# Tuning a nanobody against BMERB domain containing 1

The target is BMERB domain containing 1, from Euteleostomi, and the sequence used may represent a single domain of it. The binder is a 120-residue nanobody. Every structure and outcome described here is computed rather than measured.

Target sequence: MPEEIELEMAKIQRLREVLVRRESELRFMMDDIQLCKDIMNLKKELQNLVAIPEKEKTTTQKKREDELIQKIHKLVQKRDFLVDDAEVERLREQEEDKEMAEFLRIKLKPLDKVTQPPASKVYLSLY

Starting nanobody: DVQLVESGGGLVQPGGSLRLSCAASGDTKSIRAMGWYRQAPGKQRELVATIRRRNKIDYADSVKGRFTISRDNAKNTVYLQMNSLRPEDTAVYYCNAFLSRRRRGGGDYWGQGTLVTVSS

In silico complex, binder last:
């Protein structure tokens, strides 16, 4: 009986980890979508300002143009950090999967059913 | 959450050197990038340097060749070696940590800043 409970708790813990990974993946996708939207909106505003001939631009328009360039660079860097963060998490999850598979192999000899967690995929490779 | 403590700011003459330190404490396992930003009076905060895993380093063009970012992972500390300082480098320097957005409390964290003044 204690061994049966221990095995069921290990299975439940694996399911919890898969669900946590899925939630985390969704949060990343939502963050990335929002960053892309923000960058696109700032680029559209910048394009409108750049289209104004230089001799017709006001001082306020030139200042706003520079502000937009700085904001876009900052958001692009933040997106690059977000993409790198996803790769770090993918590698960590891959290692956790190897450890769990070895634990189950030892506890359930012989073991022929290795469940591949779907969370090992790279989430975003856009740039 | 993390706490960031900067040190090493001060007054130096043009051409001089300073070394800034930033120690991180708290949830340091979630840190994905650390770096330095600076803000001069009346200007926006700007990137100086960042460091990520595998020593992936980025510098602002204005400091390349003069500033070097480095890190001690055992102490969760990053350093900024600033050489050939000029009056235009005068600013408050802020340490930054970017914590994983895949975890609770992710995002940017900032120190209180350390003043660097380059003047004769």
């Amino acid at each position: 009986m204690p061994e049966e409970i221990e095995l069921e708790m290990a299975k439940i813990q694996r399911l919890r980890e898969v669900l946590v990974r899925r939630e985390s993946e969704l949060r990343f996708m939502m963050d990335d979508i929002q960053l892309c939207k923000d960058i696109m909106n700032l680029k559209k505003e910048l394009q409108n300002l750049v289209a104004i001939p230089e001799k017709e631009k006001t001082t306020t328009q030139k200042k706003r143009e520079d502000e937009l360039i700085q904001k876009i660079h900052k958001l692009v860097q933040k997106r690059d950090f977000l993409v790198d963060d996803a790769e770090v998490e993918r590698l960590r999850e891959q290692e956790e999967d190897k450890e769990m598979a070895e634990f189950l192999r030892i506890k359930l000899k012989p073991l022929d059913k290795v469940t591949q967690p779907p969370a090992s995929k790279v989430y975003l490779s856009l740039y | 959450d993390v706490q960031l403590v900067e040190s090493g700011g001060g007054l130096v003459q043009p051409g001089g050197s300073l070394r800034l330190s930033c120690a991180a404490s708290g949830d340091t396992k979630s840190i994905r990038a650390m770096g330095w930003y600076r803000q001069a009076p009346g200007k926006q905060r700007e990137l100086v340097a960042t460091i990520r895993r595998r020593n992936k380093i980025d510098y602002a063009d204005s400091v390349k060749g003069r500033f070097t970012i480095s890190r001690d992972n055992a102490k969760n500390t990053v350093y900024l070696q600033m050489n050939s300082l000029r009056p235009e480098d005068t600013a408050v320097y802020y340490c930054n940590a970017f914590l994983s957005r895949r975890r609770r409390g992710g995002g940017d964290y900032w120190g209180q800043g350390t003043l660097v003044t380059v003047s004769s």

Residues are numbered sequentially along each chain, without an antibody numbering scheme. The starting design sits on a helical, largely acidic surface. The binder's Ala33, Thr50, Arg52 and Phe98 gather around target Phe81, and its framework Tyr37 hydrogen-bonds to target Gln77. Arg32 in CDR1, together with Arg52 and Arg53 in CDR2, forms salt bridges along the target's Asp80, Asp84, Asp85 and Glu89. CDR3 extends toward target Ser24, Arg27 and Asp31. Each step alters the best design so far and is judged against it.

Step 1. The first swap is R102Y, in CDR3. Arg102 lies against target Ser24, Glu25 and Glu89, hydrogen-bonds to Ser24 and Arg27, and forms a salt bridge with Glu93. With this swap, affinity for the target is predicted to increase. Tyr102 keeps a backbone hydrogen bond to target Ser24, packs against Arg27, Phe28, Leu82, Asp85 and Ala86, and hydrogen-bonds to Asp31. Covering this partly hydrophobic patch with a ring probably outweighs the lost salt bridge. R102Y is carried forward.

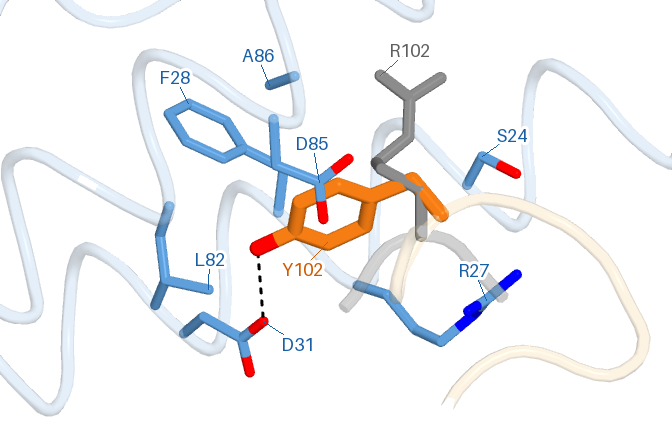
R102Y near target Ser24, Phe28, Asp31 and Ala86, with the old side chain gray, the new one orange and target residues blue. Here and below, any dashes link polar atoms that lie close in one sampled model; only those that persist from model to model count as bonds in the text.

Step 2. R32K changes a CDR1 arginine that rests on target Phe81, Asp85 and Val88 and forms salt bridges with Asp85 and Glu89. The variant is predicted to bind far less tightly than the best design so far. It settles into no reliable pose, so its contacts cannot be read. Lysine preserves the charge, which suggests that arginine's reach or flat guanidinium group also matters. Arg32 stays.

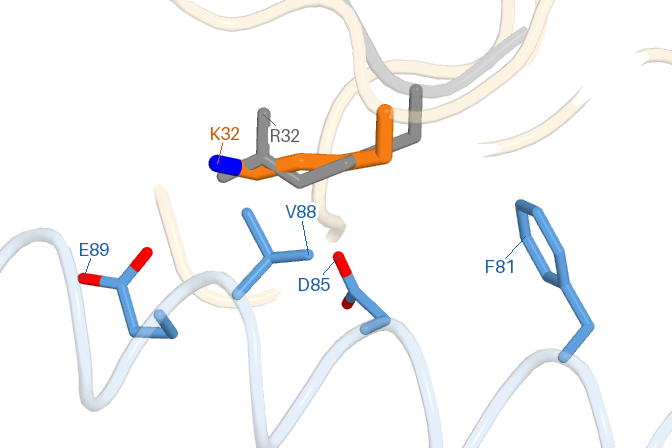
R32K with target Phe81, Asp85, Val88 and Glu89.

Step 3. F98Q and R101A are made together in CDR3. Phe98 packs against target Phe81. Arg101 lies on target Asp31 and pairs with its charge, while making backbone hydrogen bonds to Arg27 and Asp85. Compared with the best design so far, the double variant shows a predicted gain in affinity. Gln98 still touches target Phe81, and Ala101 retains the backbone bond to Asp85. In CDR2, Arg52 gains a salt bridge to target Asp84 and Arg53 gains one to Glu87, while Tyr102 shifts and loses its bond to Asp31. Smaller side chains may let the loops settle more favorably, although this step cannot divide the credit. Both swaps are kept.

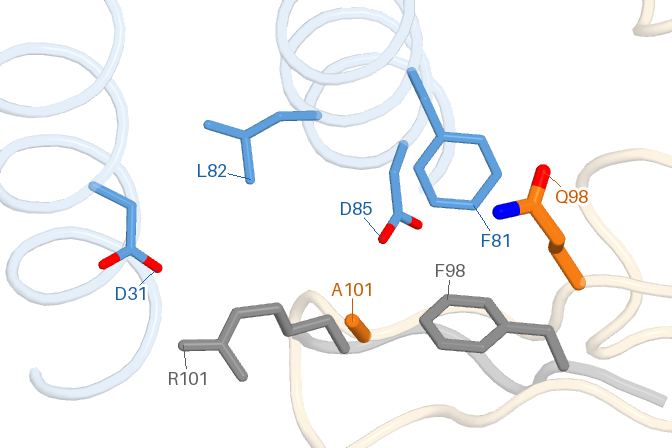
F98Q and R101A with target Asp31, Phe81, Leu82 and Asp85.

Step 4. Q98F restores phenylalanine where Gln98 touches target Phe81, leaving Ala101 in place. Affinity is expected to fall sharply. Phe98 also packs on target Phe81, but Tyr102 loses its backbone bonds to target Arg27 and Asp85, and Arg103 loses a salt bridge to target Glu17. The bulky ring may displace the rest of CDR3. With Ala101 present, the choice at position 98 evidently matters, and glutamine is retained.

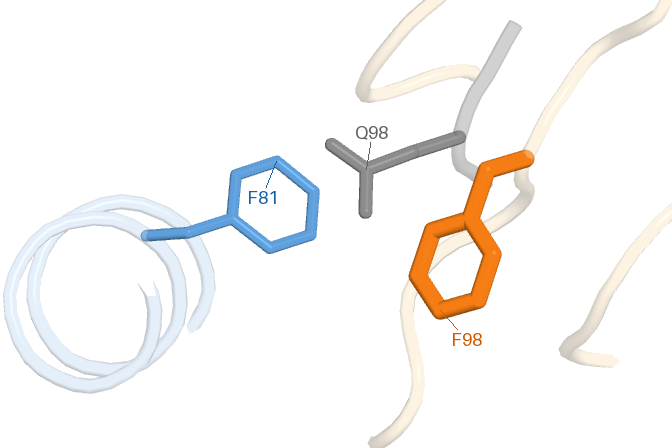
Q98F beside target Phe81.

Step 5. R54S replaces a CDR2 arginine that now forms a salt bridge with target Glu87. The resulting binder is predicted to hold the target much more weakly. Ser54 hydrogen-bonds to target Asp84, but the bridge to Glu87 is gone, and neighboring Arg53 loses its bridges to Asp84 and Glu87. A short, neutral side chain seems unable to hold this loop against the acidic surface. The swap is discarded.

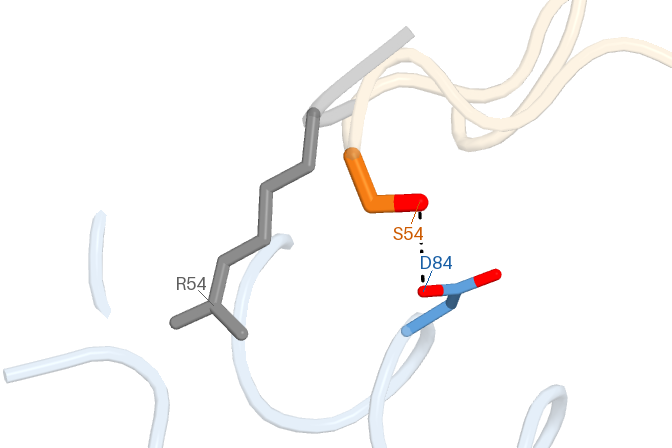
R54S near target Asp84, with the old binder laid onto the new pose.

Step 6. Y102R returns arginine to CDR3. In the current design, Tyr102 packs against target Ser24, Phe28, Ala86 and Glu89 and makes backbone hydrogen bonds to Ser24, Arg27 and Asp85. Relative to the best design so far, the model shows a loss of affinity. Arg102 recovers the salt bridge with target Glu93 but gives up Phe28 and the backbone bonds to Arg27 and Asp85. As in step 1, aromatic packing appears more valuable here than a charge pair. Tyr102 stays.

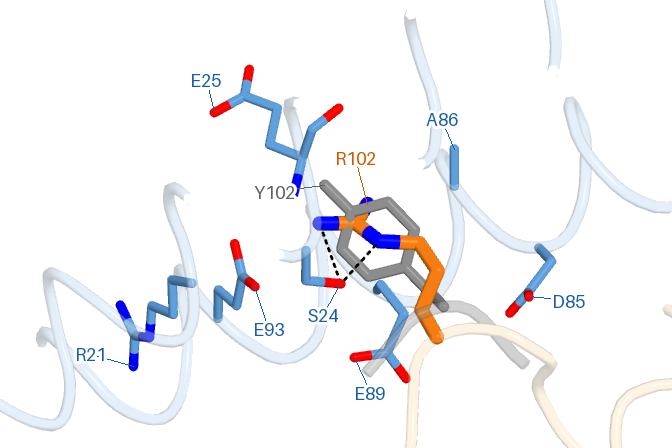
Y102R with target Ser24, Asp85, Ala86, Glu89 and Glu93.

Step 7. R32K is tried on the design that now carries Gln98 and Ala101. Here Arg32 packs against target Phe81, Asp85 and Val88 and forms a salt bridge with Asp85. With lysine in its place, predicted affinity drops steeply. Lys32 keeps the salt bridge but loses the packing. The binder's Gln98 also leaves target Phe81, and a new bridge from its Lys29 to target Glu99 does not compensate. Position 32 seems to need a broad contact surface as well as a charge, and Arg32 is retained.

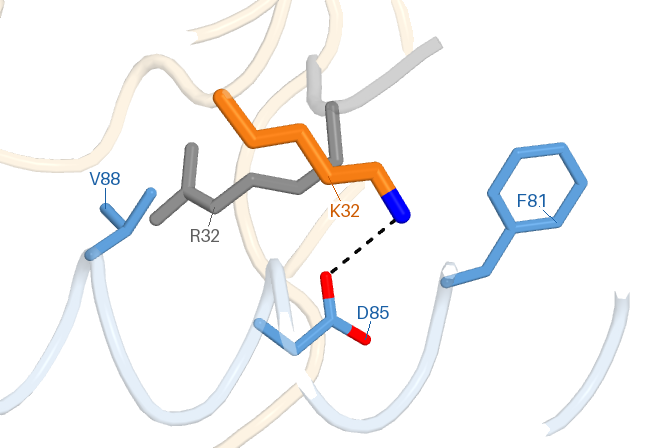
R32K with target Phe81, Asp85 and Val88.

Step 8. R52F changes a CDR2 arginine that packs on target Phe81, forms salt bridges with Asp80 and Asp84, and hydrogen-bonds to the Asp80 backbone. This variant is predicted to bind about as tightly as the best design so far. Phe52 lies against all of these target residues. The binder's Arg53 loses its salt bridges, while Arg54 gains packing on target Asp84, Glu87 and Val88. Added surface contact probably offsets the lost charge pairs. Without a clear gain, the design keeps Arg52.

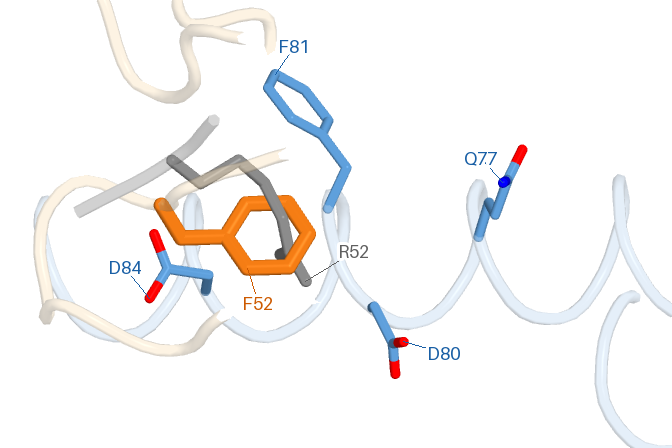
R52F with target Gln77, Asp80, Phe81 and Asp84.

Step 9. Q98F is combined with R103Y. Gln98 touches target Phe81. Arg103, also in CDR3, forms salt bridges with target Glu17 and Glu89, packs on Glu89 and makes a backbone hydrogen bond to Arg27, but lies near the like charges of Arg21 and Arg92. Against the best design so far, the pair shows a large computed loss of affinity. No dependable pose emerges. Q98F alone is already costly in step 4, so the effect of Tyr103 cannot be separated. Neither swap is kept.

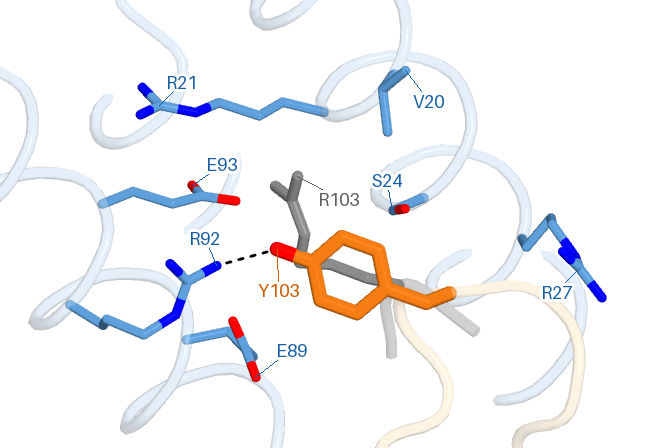
R103Y with target Arg21, Arg27, Glu89, Arg92 and Glu93.

Step 10. Y102Q puts an amide in place of the ring that packs on target Ser24, Phe28, Ala86 and Glu89. Affinity is expected to decrease greatly. Gln102 touches only target Ala86 and Glu89, and the backbone hydrogen bonds at this position disappear. Glutamine is probably too small and polar to fill the space beside target Phe28. The tyrosine remains.

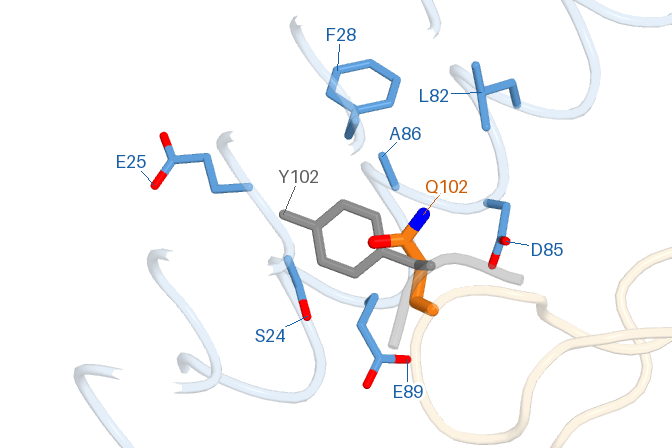
Y102Q with target Ser24, Phe28, Asp85, Ala86 and Glu89.

Step 11. Y102A trims the same tyrosine, with its packing on target Ser24, Phe28, Ala86 and Glu89, to a methyl group. The variant is predicted to bind far less tightly. Ala102 preserves the backbone bonds to target Ser24, Arg27 and Asp85, yet packs only on Glu89. The binder's Arg52 and Arg53 also lose salt bridges. Since the backbone bonds survive, the side chain itself appears to supply much of this position's value. The swap is dropped.

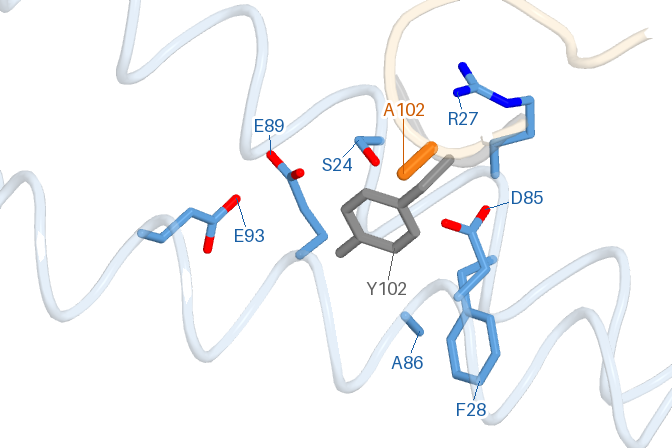
Y102A with target Ser24, Arg27, Phe28, Asp85, Ala86 and Glu89.

Step 12. R32F places a ring where Arg32 rests on target Phe81, Asp85 and Val88 and pairs with the charge of Asp85. In comparison with the best design so far, modelled affinity is much lower. Phe32 keeps the packing and adds target Asp84, but it cannot form a salt bridge, and the binder's Arg53 loses its bridges to Asp84 and Glu87. Lysine offers charge without the packing, and phenylalanine offers packing without the charge. Arginine probably suits the site because it supplies both, and it stays.

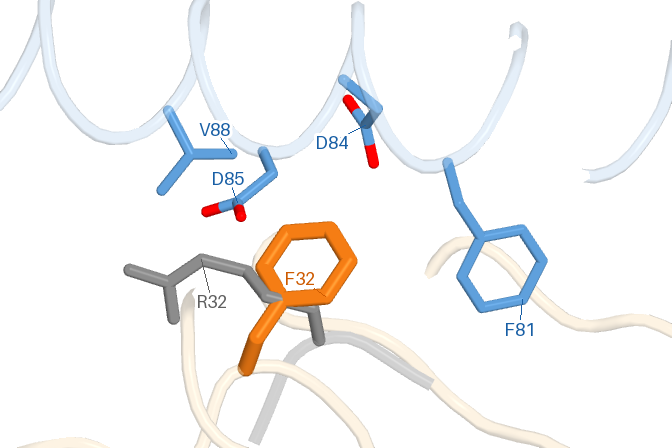
R32F with target Phe81, Asp84, Asp85 and Val88.

Step 13. Q98L exchanges the glutamine touching target Phe81 for a nonpolar residue of similar size. Affinity is expected to stay about the same. Leu98 packs on target Phe81, and the other contacts are unchanged. Read alongside step 4, this suggests that moderate size and a non-aromatic shape matter more here than polarity. Gln98 remains in the design.

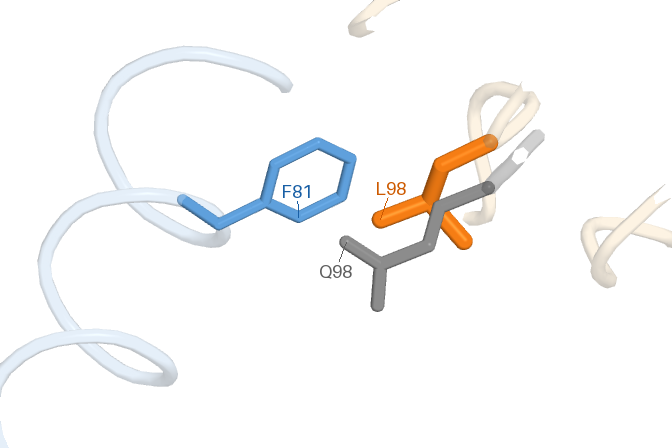
Q98L beside target Phe81.

Step 14. R32K is paired with G106L. Arg32 packs on target Phe81, Asp85 and Val88 and bridges to Asp85, whereas Gly106 in CDR3 has no lasting contact with the target. The double variant is predicted to bind far more weakly, and the model cannot place it with confidence. R32K alone could account for this, so the effect of Leu106 remains unknown. Both swaps are discarded.

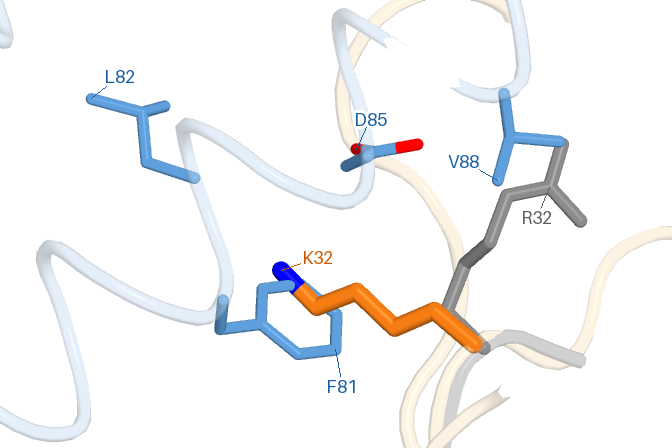
R32K with target Phe81, Leu82, Asp85 and Val88, with the variant laid onto the earlier design's pose.

Step 15. R103L removes the arginine that bridges to target Glu17 and Glu89 while lying close to target Arg21 and Arg92. Compared with the best design so far, the variant shows a predicted loss of affinity. Leu103 keeps only the packing on target Glu89, although Tyr102 gains a contact with Glu25. The lost salt bridges and backbone bond to target Arg27 apparently outweigh any relief from like-charge repulsion. Arg103 is retained.

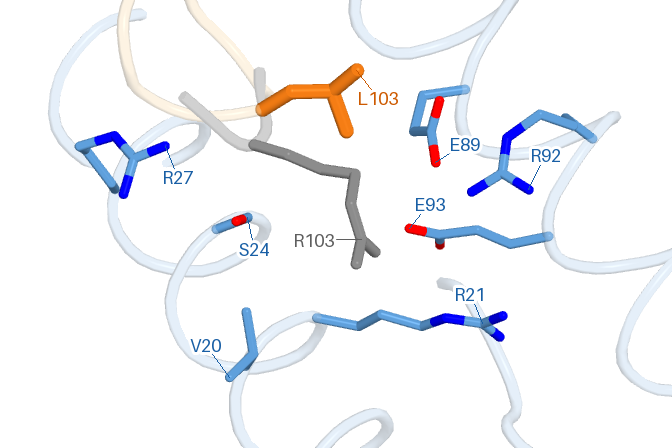
R103L with target Arg21, Arg27, Glu89, Arg92 and Glu93.

Step 16. Y102H and R103K change adjacent CDR3 residues. Tyr102 packs on target Ser24, Phe28, Ala86 and Glu89, and Arg103 bridges to Glu17 and Glu89. With both swaps, affinity is expected to fall a long way. His102 packs nearby and hydrogen-bonds to target Asp85, but no longer reaches Phe28. Lys103 forms no salt bridge yet remains near the positive charge of target Arg92. Either change could contribute, and neither is carried forward.

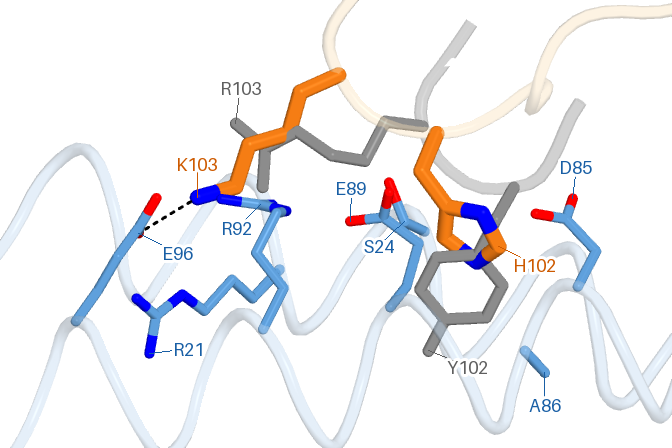
Y102H and R103K with target Ser24, Asp85, Ala86, Glu89 and Arg92.

Step 17. Y102R is combined with R103G, removing both the ring beside target Phe28 and the side chain that bridges to Glu17 and Glu89. This variant is predicted to bind much less tightly, and it adopts no trustworthy pose. The loss exceeds that of Y102R alone in step 6, suggesting that glycine adds a penalty, perhaps through missing salt bridges or a looser loop. The design is left unchanged.

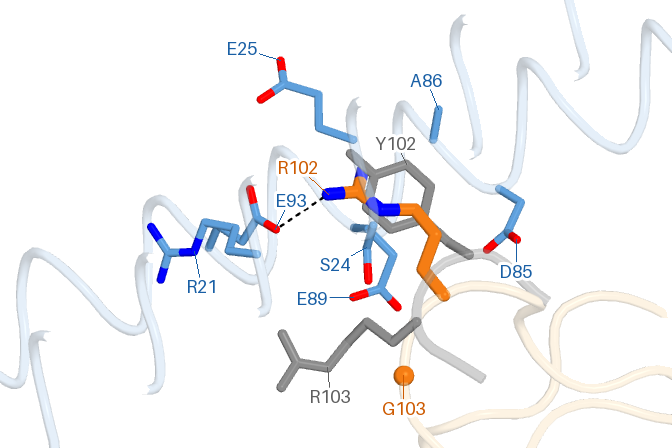
Y102R and R103G with target Ser24, Glu25, Ala86, Glu89 and Glu93.

Step 18. G105P changes a CDR3 glycine that makes no persistent contact with the target. Relative to the best design so far, the variant shows a computed gain in affinity. Pro105 makes no persistent contact either, so contacts do not explain the result. Proline restricts the backbone and may help hold the loop in its bound shape. G105P is kept.

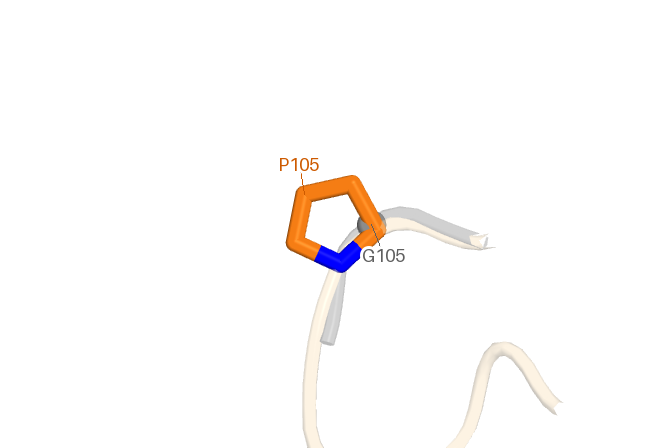
G105P, with no target residue close enough to be drawn.

The best design overall carries F98Q, R101A, R102Y and G105P. It is predicted to bind far more tightly than the starting nanobody, and its interface is modelled with confidence.

Final nanobody: DVQLVESGGGLVQPGGSLRLSCAASGDTKSIRAMGWYRQAPGKQRELVATIRRRNKIDYADSVKGRFTISRDNAKNTVYLQMNSLRPEDTAVYYCNAQLSAYRRPGGDYWGQGTLVTVSS

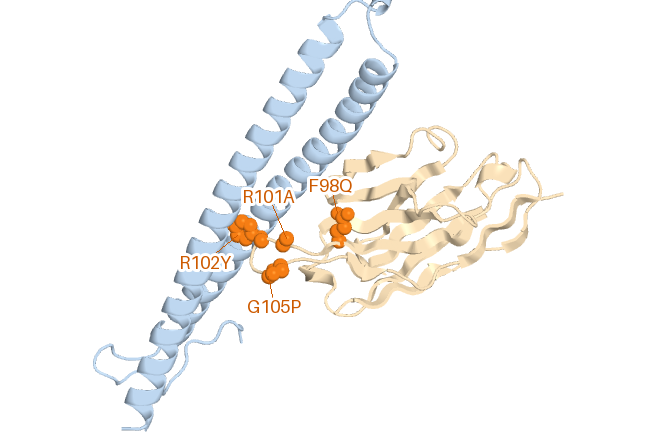
The whole final complex, with the target pale blue, the binder pale orange and side chains that differ from the start as orange spheres.

## What this target wants from a binder

The predictions favor a binder that surrounds target Phe81 and meets the nearby acidic residues with arginines. Binder position 32 needs both packing and positive charge, which only arginine supplies among the residues tried. In CDR2, Arg53 and Arg54 engage target Asp84 and Glu87, although Arg53 itself is untested. Position 52 accepts either arginine or phenylalanine against target Asp80, Phe81 and Asp84.

In CDR3, the predictions favor a medium-sized glutamine or leucine at position 98. Ser100 and the backbone of Ala101 hydrogen-bond to target Asp85, though the alanine has no demonstrated benefit of its own. Tyrosine is preferred at 102, where it covers target Phe28 and Ala86, and arginine at 103, where it reaches Glu17 and Glu89. Proline is favored at 105, possibly because it stiffens the loop.

The changes to avoid, according to these models, are lysine or phenylalanine at 32, serine at 54, phenylalanine at 98, leucine at 103, and arginine, glutamine or alanine at 102. Even on this acidic surface, positive charge appears most useful when the side chain carrying it also fits the site.